Q: A phenylalanine on one strand of the target, Surface-adhesin protein E-like domain-containing protein, stands out because a cluster of the binder's own phenylalanines gathers around it. The binder is a 66-residue minibinder.

The target sequence: MKRIFFVLPFALIATKELYAASWLPVFSSDTDRYYINIESVKKTSYGMVNAWFKKEIVKDTVKDGQTIGDYTLLMYQVDCEQRKYGVLSAQAYKNNKHMPNSSFTSSYSEMTPAVPESIGEGVVDKSCKAWEMLSVKY

The starting binder: EEEYEISEEEFRKRFGDFFYSIFFGPPDNKINKKAQKELKEEALRIAKESGDPKLVRIQEYLFSDD

Backbone model:
Amino acid sequence: MKRIFFVLPFALIATKELYAASWLPVFSSDTDRYYINIESVKKTSYGMVNAWFKKEIVKDTVKDGQTIGDYTLLMYQVDCEQRKYGVLSAQAYKNNKHMPNSSFTSSYSEMTPAVPESIGEGVVDKSCKAWEMLSVKY
Amino acid sequence: EEEYEISEEEFRKRFGDFFYSIFFGPPDNKINKKAQKELKEEALRIAKESGDPKLVRIQEYLFSDD
């Protein structure tokens, strides 16, 4: 019937354009899904990789005013050779509103070794892979 | 509205626990292998349906060790 034509284009367009343009899912914990912003991935002049991630709560939890669907944007600084990382910024959101009292930005971060199977290992692995892929120009 | 750096020490003390909760969450907050597998399958399917071959290549590479 004629409805098939409307459903096909609408579903494809909606899936393609609304959500995945800048944020790619990369790993998950029991309660949080993590996305990387591919467009944010940059190498600093001193050889580290910086990238924005989004940590979204996907399982019901009671934590510091955030619940399912709320998120925190995190700027990580990653040393791909030493497999260390640090957080330069964390920007927490509730109902899409910024939570300044649960947020920070710093020019400095202590670098922590990535522990196997931890979120930190995921951050190092995905940031460094993203930079490798983006830096190949051919 | 604009946050300023207070001392680095005061910043760490006030946001230290917040930092750790962001990295690790609760004590058991680490990569969930079952959730990771489902996420990989869904992410690759969405990338393929987008029709953007660069996005597919990026996602395939990002998940290549998973």

How do the two meet?

A: Every structure and binding effect discussed here is computed, not measured. That residue is target Phe104, covered by binder Phe11, Phe15, Phe18 and Phe19. The binder's middle loop runs past target Ser28 and Glu117, while its third and fourth helices cover target Leu24 to Phe27 and a helix bearing Lys129 and Met133.

Q: How does a candidate with p.Asp28Leu and p.Arg57Gly fare?

A: It ranks about level with the start, which stays the best design so far. Binder Asp28, in the middle loop, only grazes target Asp30, and Arg57 in the fourth helix rests on target Met133. Neither replacement holds a steady contact. The pose shifts and binder Leu62 reaches target Leu24 and Ile38, which may offset the losses.

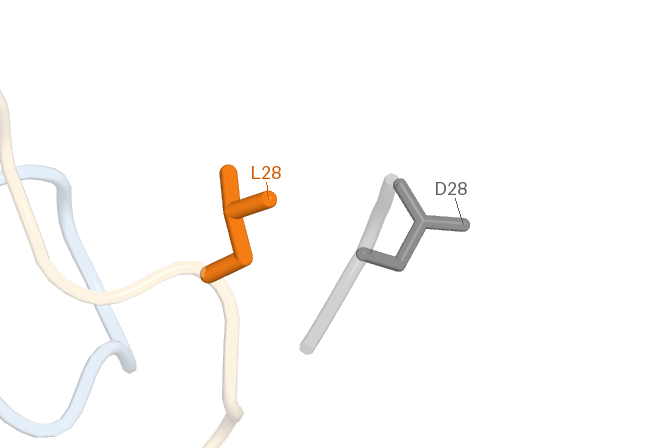
Close-up of p.Asp28Leu, with the old binder laid onto the new pose, the old side chain gray and the new orange; target residues, blue in other close-ups, are too distant to draw. Each close-up shows one of several predicted models, with close polar atoms joined by dashes; the description keeps to bonds found in a majority of the models.

Q: What about p.Phe23Asn with p.Ile31Val?

A: The pair is predicted to be neutral and is set aside. In the binder's second helix, Asn23 gives up the phenylalanine's contact with target Tyr85. In the loop, Val31 keeps the backbone hydrogen bond to target Glu117 and still touches Ile119, but lacks isoleucine's contacts with Phe27 and Ser118. The pose shifts, and the lost packing appears dispensable.

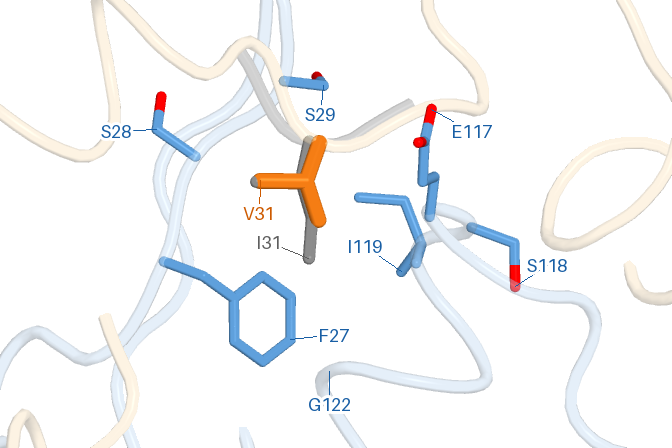
The p.Ile31Val swap beside target Phe27, Glu117, Ser118 and Ile119.

Q: And p.Ile58Lys, in the fourth helix?

A: It scores far below the start and is dropped. Binder Ile58 lies against target Ile38 and Met133, both hydrophobic. The lysine variant cannot be placed reliably on the target, so its contacts are unknown, but the cost of burying a charge there is a likely cause.

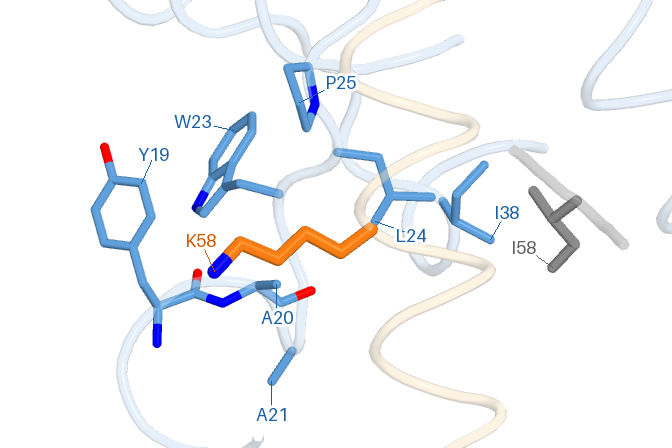
The p.Ile58Lys variant laid onto the earlier design's pose, near target Trp23, Leu24, Pro25 and Ile38.

Q: What does p.Phe23Pro do?

A: It ranks better and becomes the best design so far. The contact with target Tyr85 disappears, and Pro23 finds no steady partner. However, the pose shifts, and binder Glu5 now hydrogen-bonds to target Gln91 and lies against Ser103 and Phe104. Asparagine also shed the Tyr85 contact without a gain, so proline's restricted backbone may be what favors this seating.

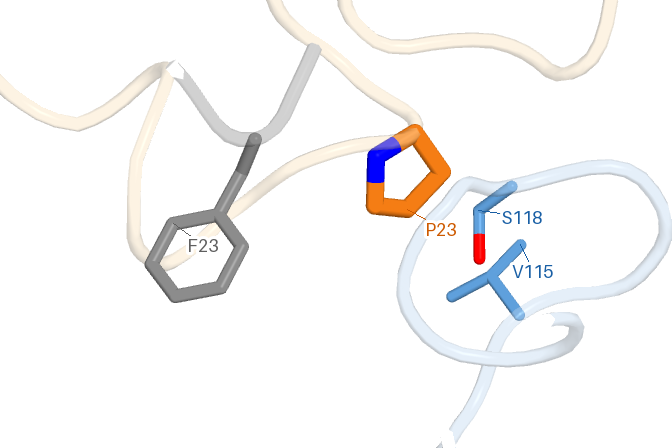
The p.Phe23Pro swap near target Val115 and Ser118, with the old binder laid onto the new pose.

Q: How does p.Tyr20Leu compare with that design?

A: It scores about the same, so tyrosine stays. Tyr20, in the binder's second helix, touches target Val87, whereas the smaller leucine makes no lasting contact. That touch seems to contribute little.

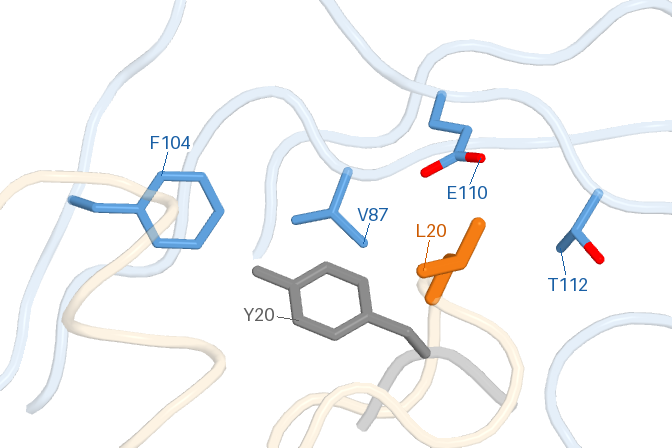
The p.Tyr20Leu swap with target Val87, Phe104, Glu110 and Thr112.

Q: What happens with p.Ser7Ala and p.Phe24Arg together?

A: The ranking hardly moves, and neither is kept. Binder Ser7, just before the first helix, brushes target Phe104, while alanine has no steady contact. Position 24 has none with either side chain. Binder Glu5 loses its new contacts without an evident penalty, which cautions against crediting them alone for the proline's gain.

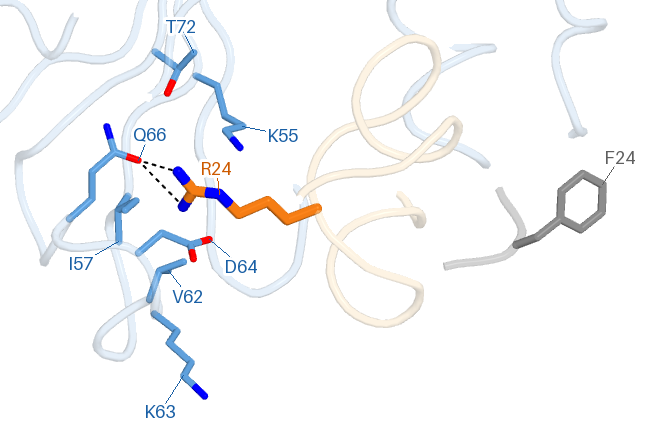
The p.Phe24Arg swap near target Lys55, Asp64 and Thr72, with the old binder laid onto the new pose.

Q: What about p.Gln59Val?

A: This swap is predicted to be beneficial and joins Pro23 in the best design so far. Both side chains sit on target Leu24 from the fourth helix, but valine offers a compact, nonpolar surface that plausibly suits a leucine better. Binder Glu42, Ile46 and Leu55 gain contacts with target Pro25, Leu24 and Ile38, respectively, while binder Leu39 leaves target Pro25 and Val26.

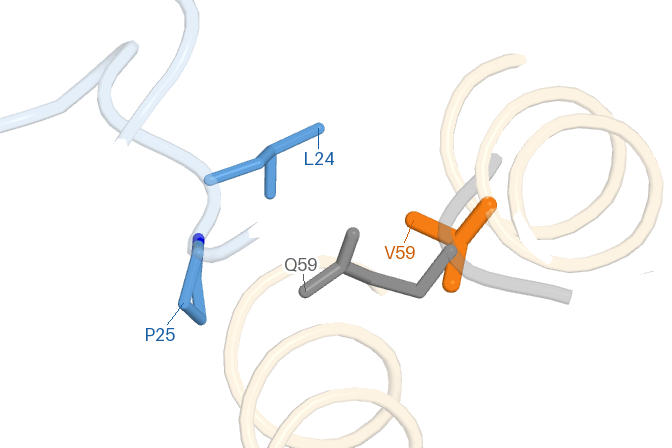
The p.Gln59Val swap beside target Leu24 and Pro25.

Q: Where does p.Asp28Tyr land?

A: About level, so it is not carried forward. Binder Asp28 now skims target Ser29, and tyrosine finds nothing to settle against. Elsewhere, binder Phe18 picks up target Leu74 and binder Phe19 picks up target Val87, with no clear benefit.

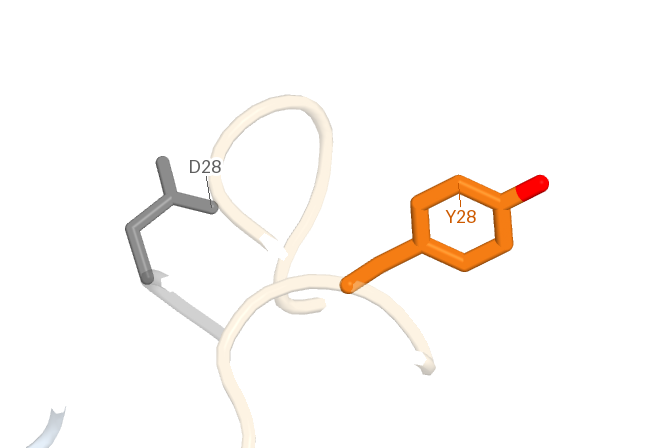
The p.Asp28Tyr swap, with the old binder laid onto the new pose and no target residue near enough to draw.

Q: And p.Tyr61Asn?

A: It is predicted to be neutral, and Tyr61 remains. From the binder's fourth helix, tyrosine lies across target Lys129, Glu132 and Met133 and hydrogen-bonds to Glu132. Asparagine retains only Met133, and binder Ser64 and Asp65 lose their polar links to target Lys129. Binder Leu39 regains target Pro25, but the contacts do not really explain why so much loss is tolerated.

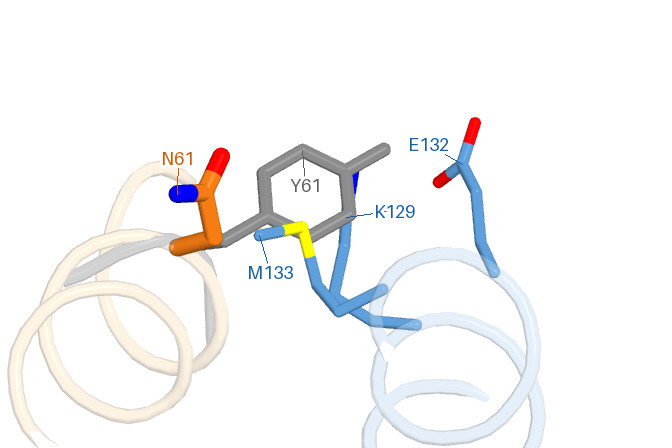
The p.Tyr61Asn swap with target Lys129, Glu132 and Met133.

Q: How about p.Glu8Ile with p.Asp65Ser?

A: That candidate ranks alongside the best design so far and does not replace it. In the binder's first helix, Ile8 keeps glutamate's contact with target Phe104 and adds Ser106. At the tail, Ser65 trades a salt bridge with target Lys129 for a hydrogen bond, and binder Ser64 loses its own bond there. Small gains and losses may cancel.

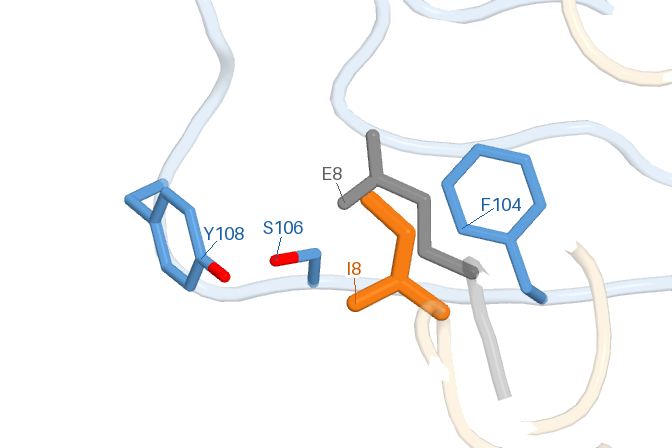
The p.Glu8Ile swap near target Phe104, Ser106 and Tyr108.

Q: What comes of p.Phe19His and p.Ile22Val, both in the second helix?

A: No real change is predicted, and both are left behind. Binder Phe19 meets target Lys55 and Leu74 at this stage, whereas the more polar histidine has no stable partner. Ile22 touches target Thr112 and Val115, while valine touches Val87 instead. This helix seems able to sit in more than one way.

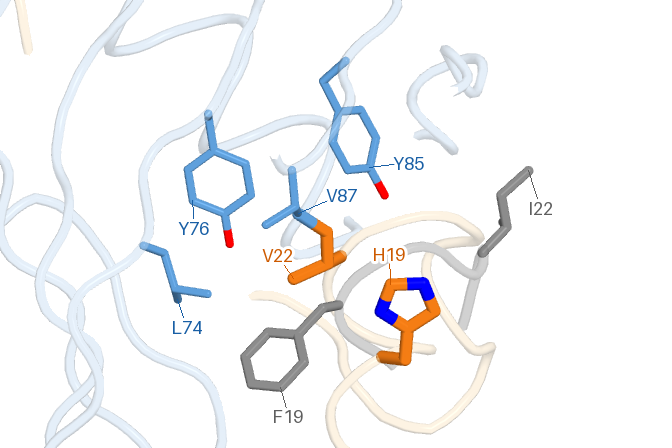
The p.Ile22Val and p.Phe19His swaps near target Leu74, Tyr76, Tyr85 and Val87, with the old binder laid onto the new pose.

Q: What does p.Glu5Met do near the binder's N-terminus?

A: It scores about the same and is not adopted. Glu5 hydrogen-bonds to target Gln91 and Thr105 and rests on Ser103 and Phe104. Methionine loses the bonds, keeps the packing and adds target Pro100, so nonpolar contact may stand in for polar.

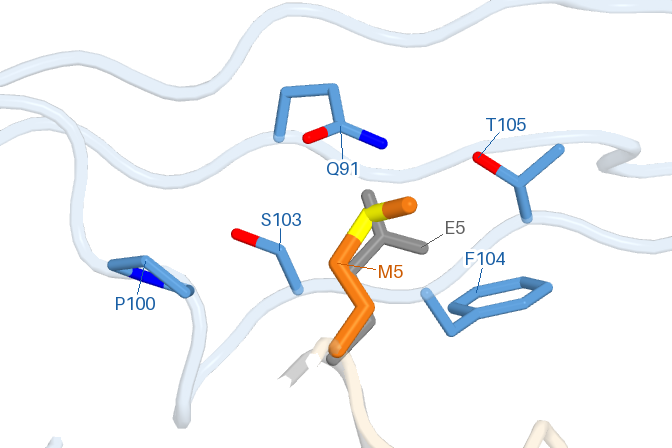
The p.Glu5Met swap among target Gln91, Pro100, Ser103, Phe104 and Thr105.

Q: And p.Glu5Ser at the same position?

A: It too is predicted to be neutral, so glutamate stays. Serine keeps the bond to target Gln91 and the packing on Ser103 and Phe104, but loses Thr105. Taken with methionine, this suggests that neither the charge nor the Thr105 bonds are essential.

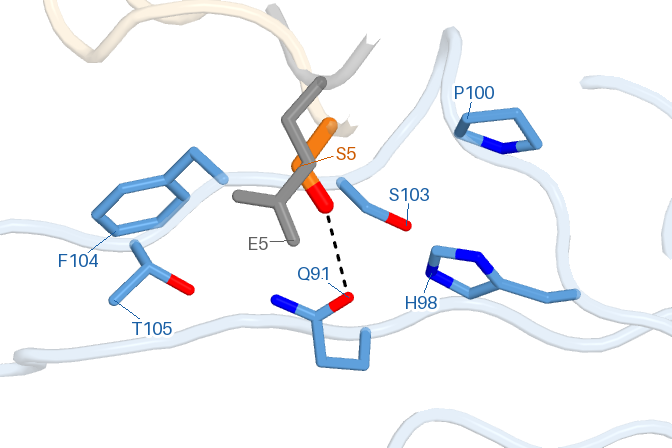
The p.Glu5Ser swap with target Gln91, His98, Ser103, Phe104 and Thr105.

Q: How does p.Phe19Tyr fare?

A: It ranks neither better nor worse, and Phe19 is retained. With its added hydroxyl, the ring contacts target Phe104 instead of Lys55 and Leu74. One packing arrangement apparently serves about as well as the other.

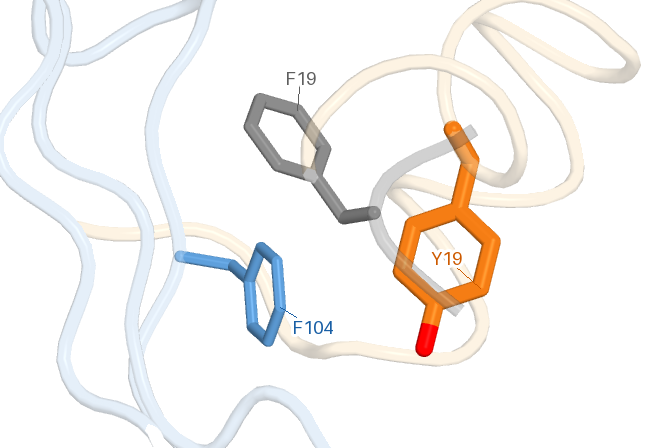
The p.Phe19Tyr swap beside target Phe104, with the old binder laid onto the new pose.

Q: What about p.Tyr20Phe with p.Asp28Ile?

A: The candidate is expected to bind about equally well and is not kept. Binder Phe20 still touches target Val87 but loses tyrosine's contact with Phe104. Where Asp28 grazes target Ser29, isoleucine makes no steady contact, just like leucine and tyrosine. A hydrophobic side chain there seems to have nothing to grip.

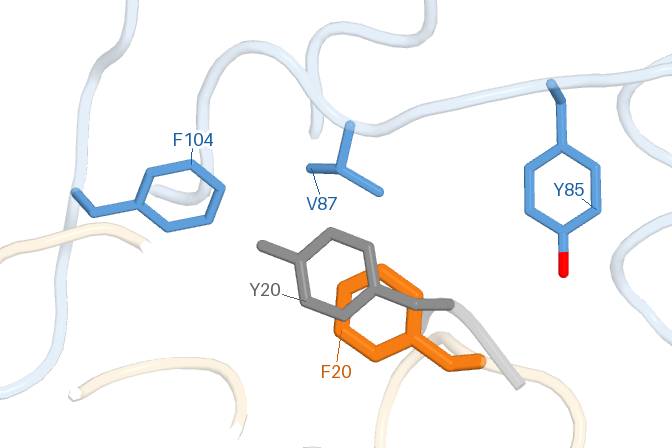
The p.Tyr20Phe swap near target Tyr85, Val87 and Phe104.

Q: And p.Pro23Leu with p.Ile31Lys?

A: This is expected to be a stronger binder and becomes the best design so far. Binder Pro23 by now touches target Ser118, whereas Leu23 lies against target Tyr85 and hydrogen-bonds to it through the backbone. Lys31 exchanges isoleucine's packing around target Phe27 and Ile119, and its backbone bond to Glu117, for a salt bridge with Glu117. Binder Phe19 gains target Val87 and Phe104, and binder Phe24 gains target Val115, though the middle loop loses other backbone bonds. Helix packing and charge pairing could both contribute, and neither swap is tested alone.

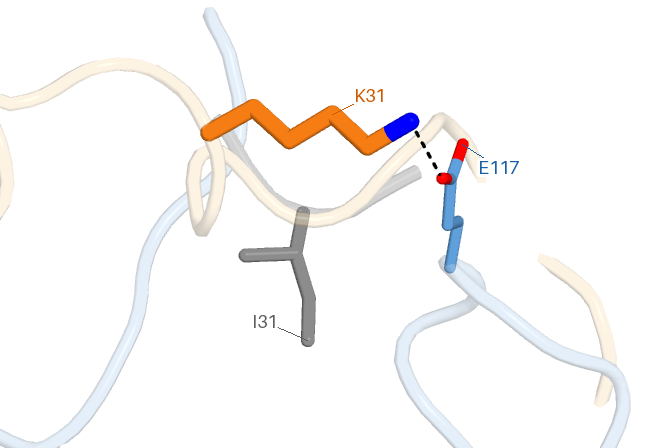
The p.Ile31Lys swap beside target Glu117, with the old binder laid onto the new pose.

Q: What does p.Ala43Leu do in the third helix?

A: It is predicted to be strongly deleterious, so alanine stays. Binder Ala43 sits against target Pro25, while leucine meets Leu24 in a shifted pose. Binder Arg12 loses its salt bridge to target Glu110, the middle loop loses backbone bonds to target Glu117 and Ser28, and binder Asp28 approaches the like charge of target Asp30. The larger side chain probably cannot fit and displaces the binder.

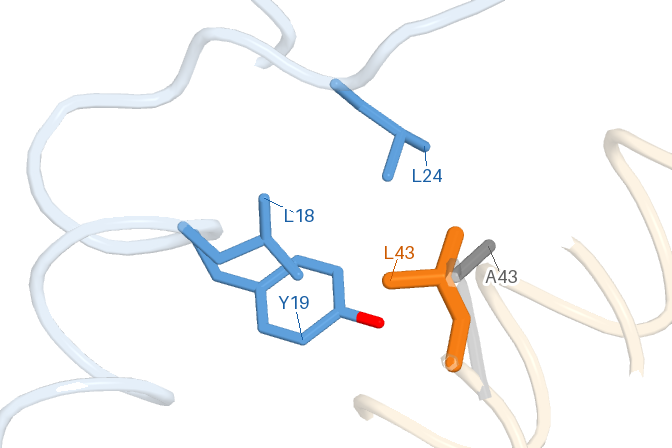
The p.Ala43Leu swap near target Leu18, Tyr19 and Leu24, with the old binder laid onto the new pose.

Q: Which design ranks highest overall?

A: The one carrying p.Phe23Leu, p.Ile31Lys and p.Gln59Val relative to the start. It scores far above the start, and its interface is predicted with confidence.

Its sequence: EEEYEISEEEFRKRFGDFFYSILFGPPDNKKNKKAQKELKEEALRIAKESGDPKLVRIVEYLFSDD

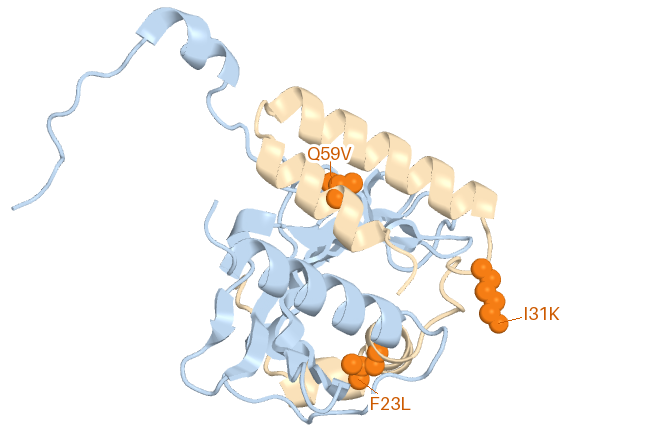
The whole final complex, with the target pale blue, the binder pale orange and the side chains that differ from the start as orange spheres.

Q: So what does this target want from a binder?

A: The predictions favor closely fitting nonpolar side chains over target Leu24, Pro25, Ile38 and Met133: a small alanine at binder position 43, a hydrophobic isoleucine at 58, and valine rather than glutamine at 59. They also favor binder Leu23 on target Tyr85 together with binder Lys31 against target Glu117, supported only as a pair. In the top model, binder Phe11 and Phe19 cover target Phe104, and binder Asp28 and Asn29 pair their backbones with target Glu117 and Ser28.

Binder positions 5, 19, 20, 28 and 61 tolerate the swaps tried without predicted gain, so an added or lost contact does not by itself decide the ranking. What the predictions most clearly disfavor is a charged residue such as lysine at 58, or bulk such as leucine at 43.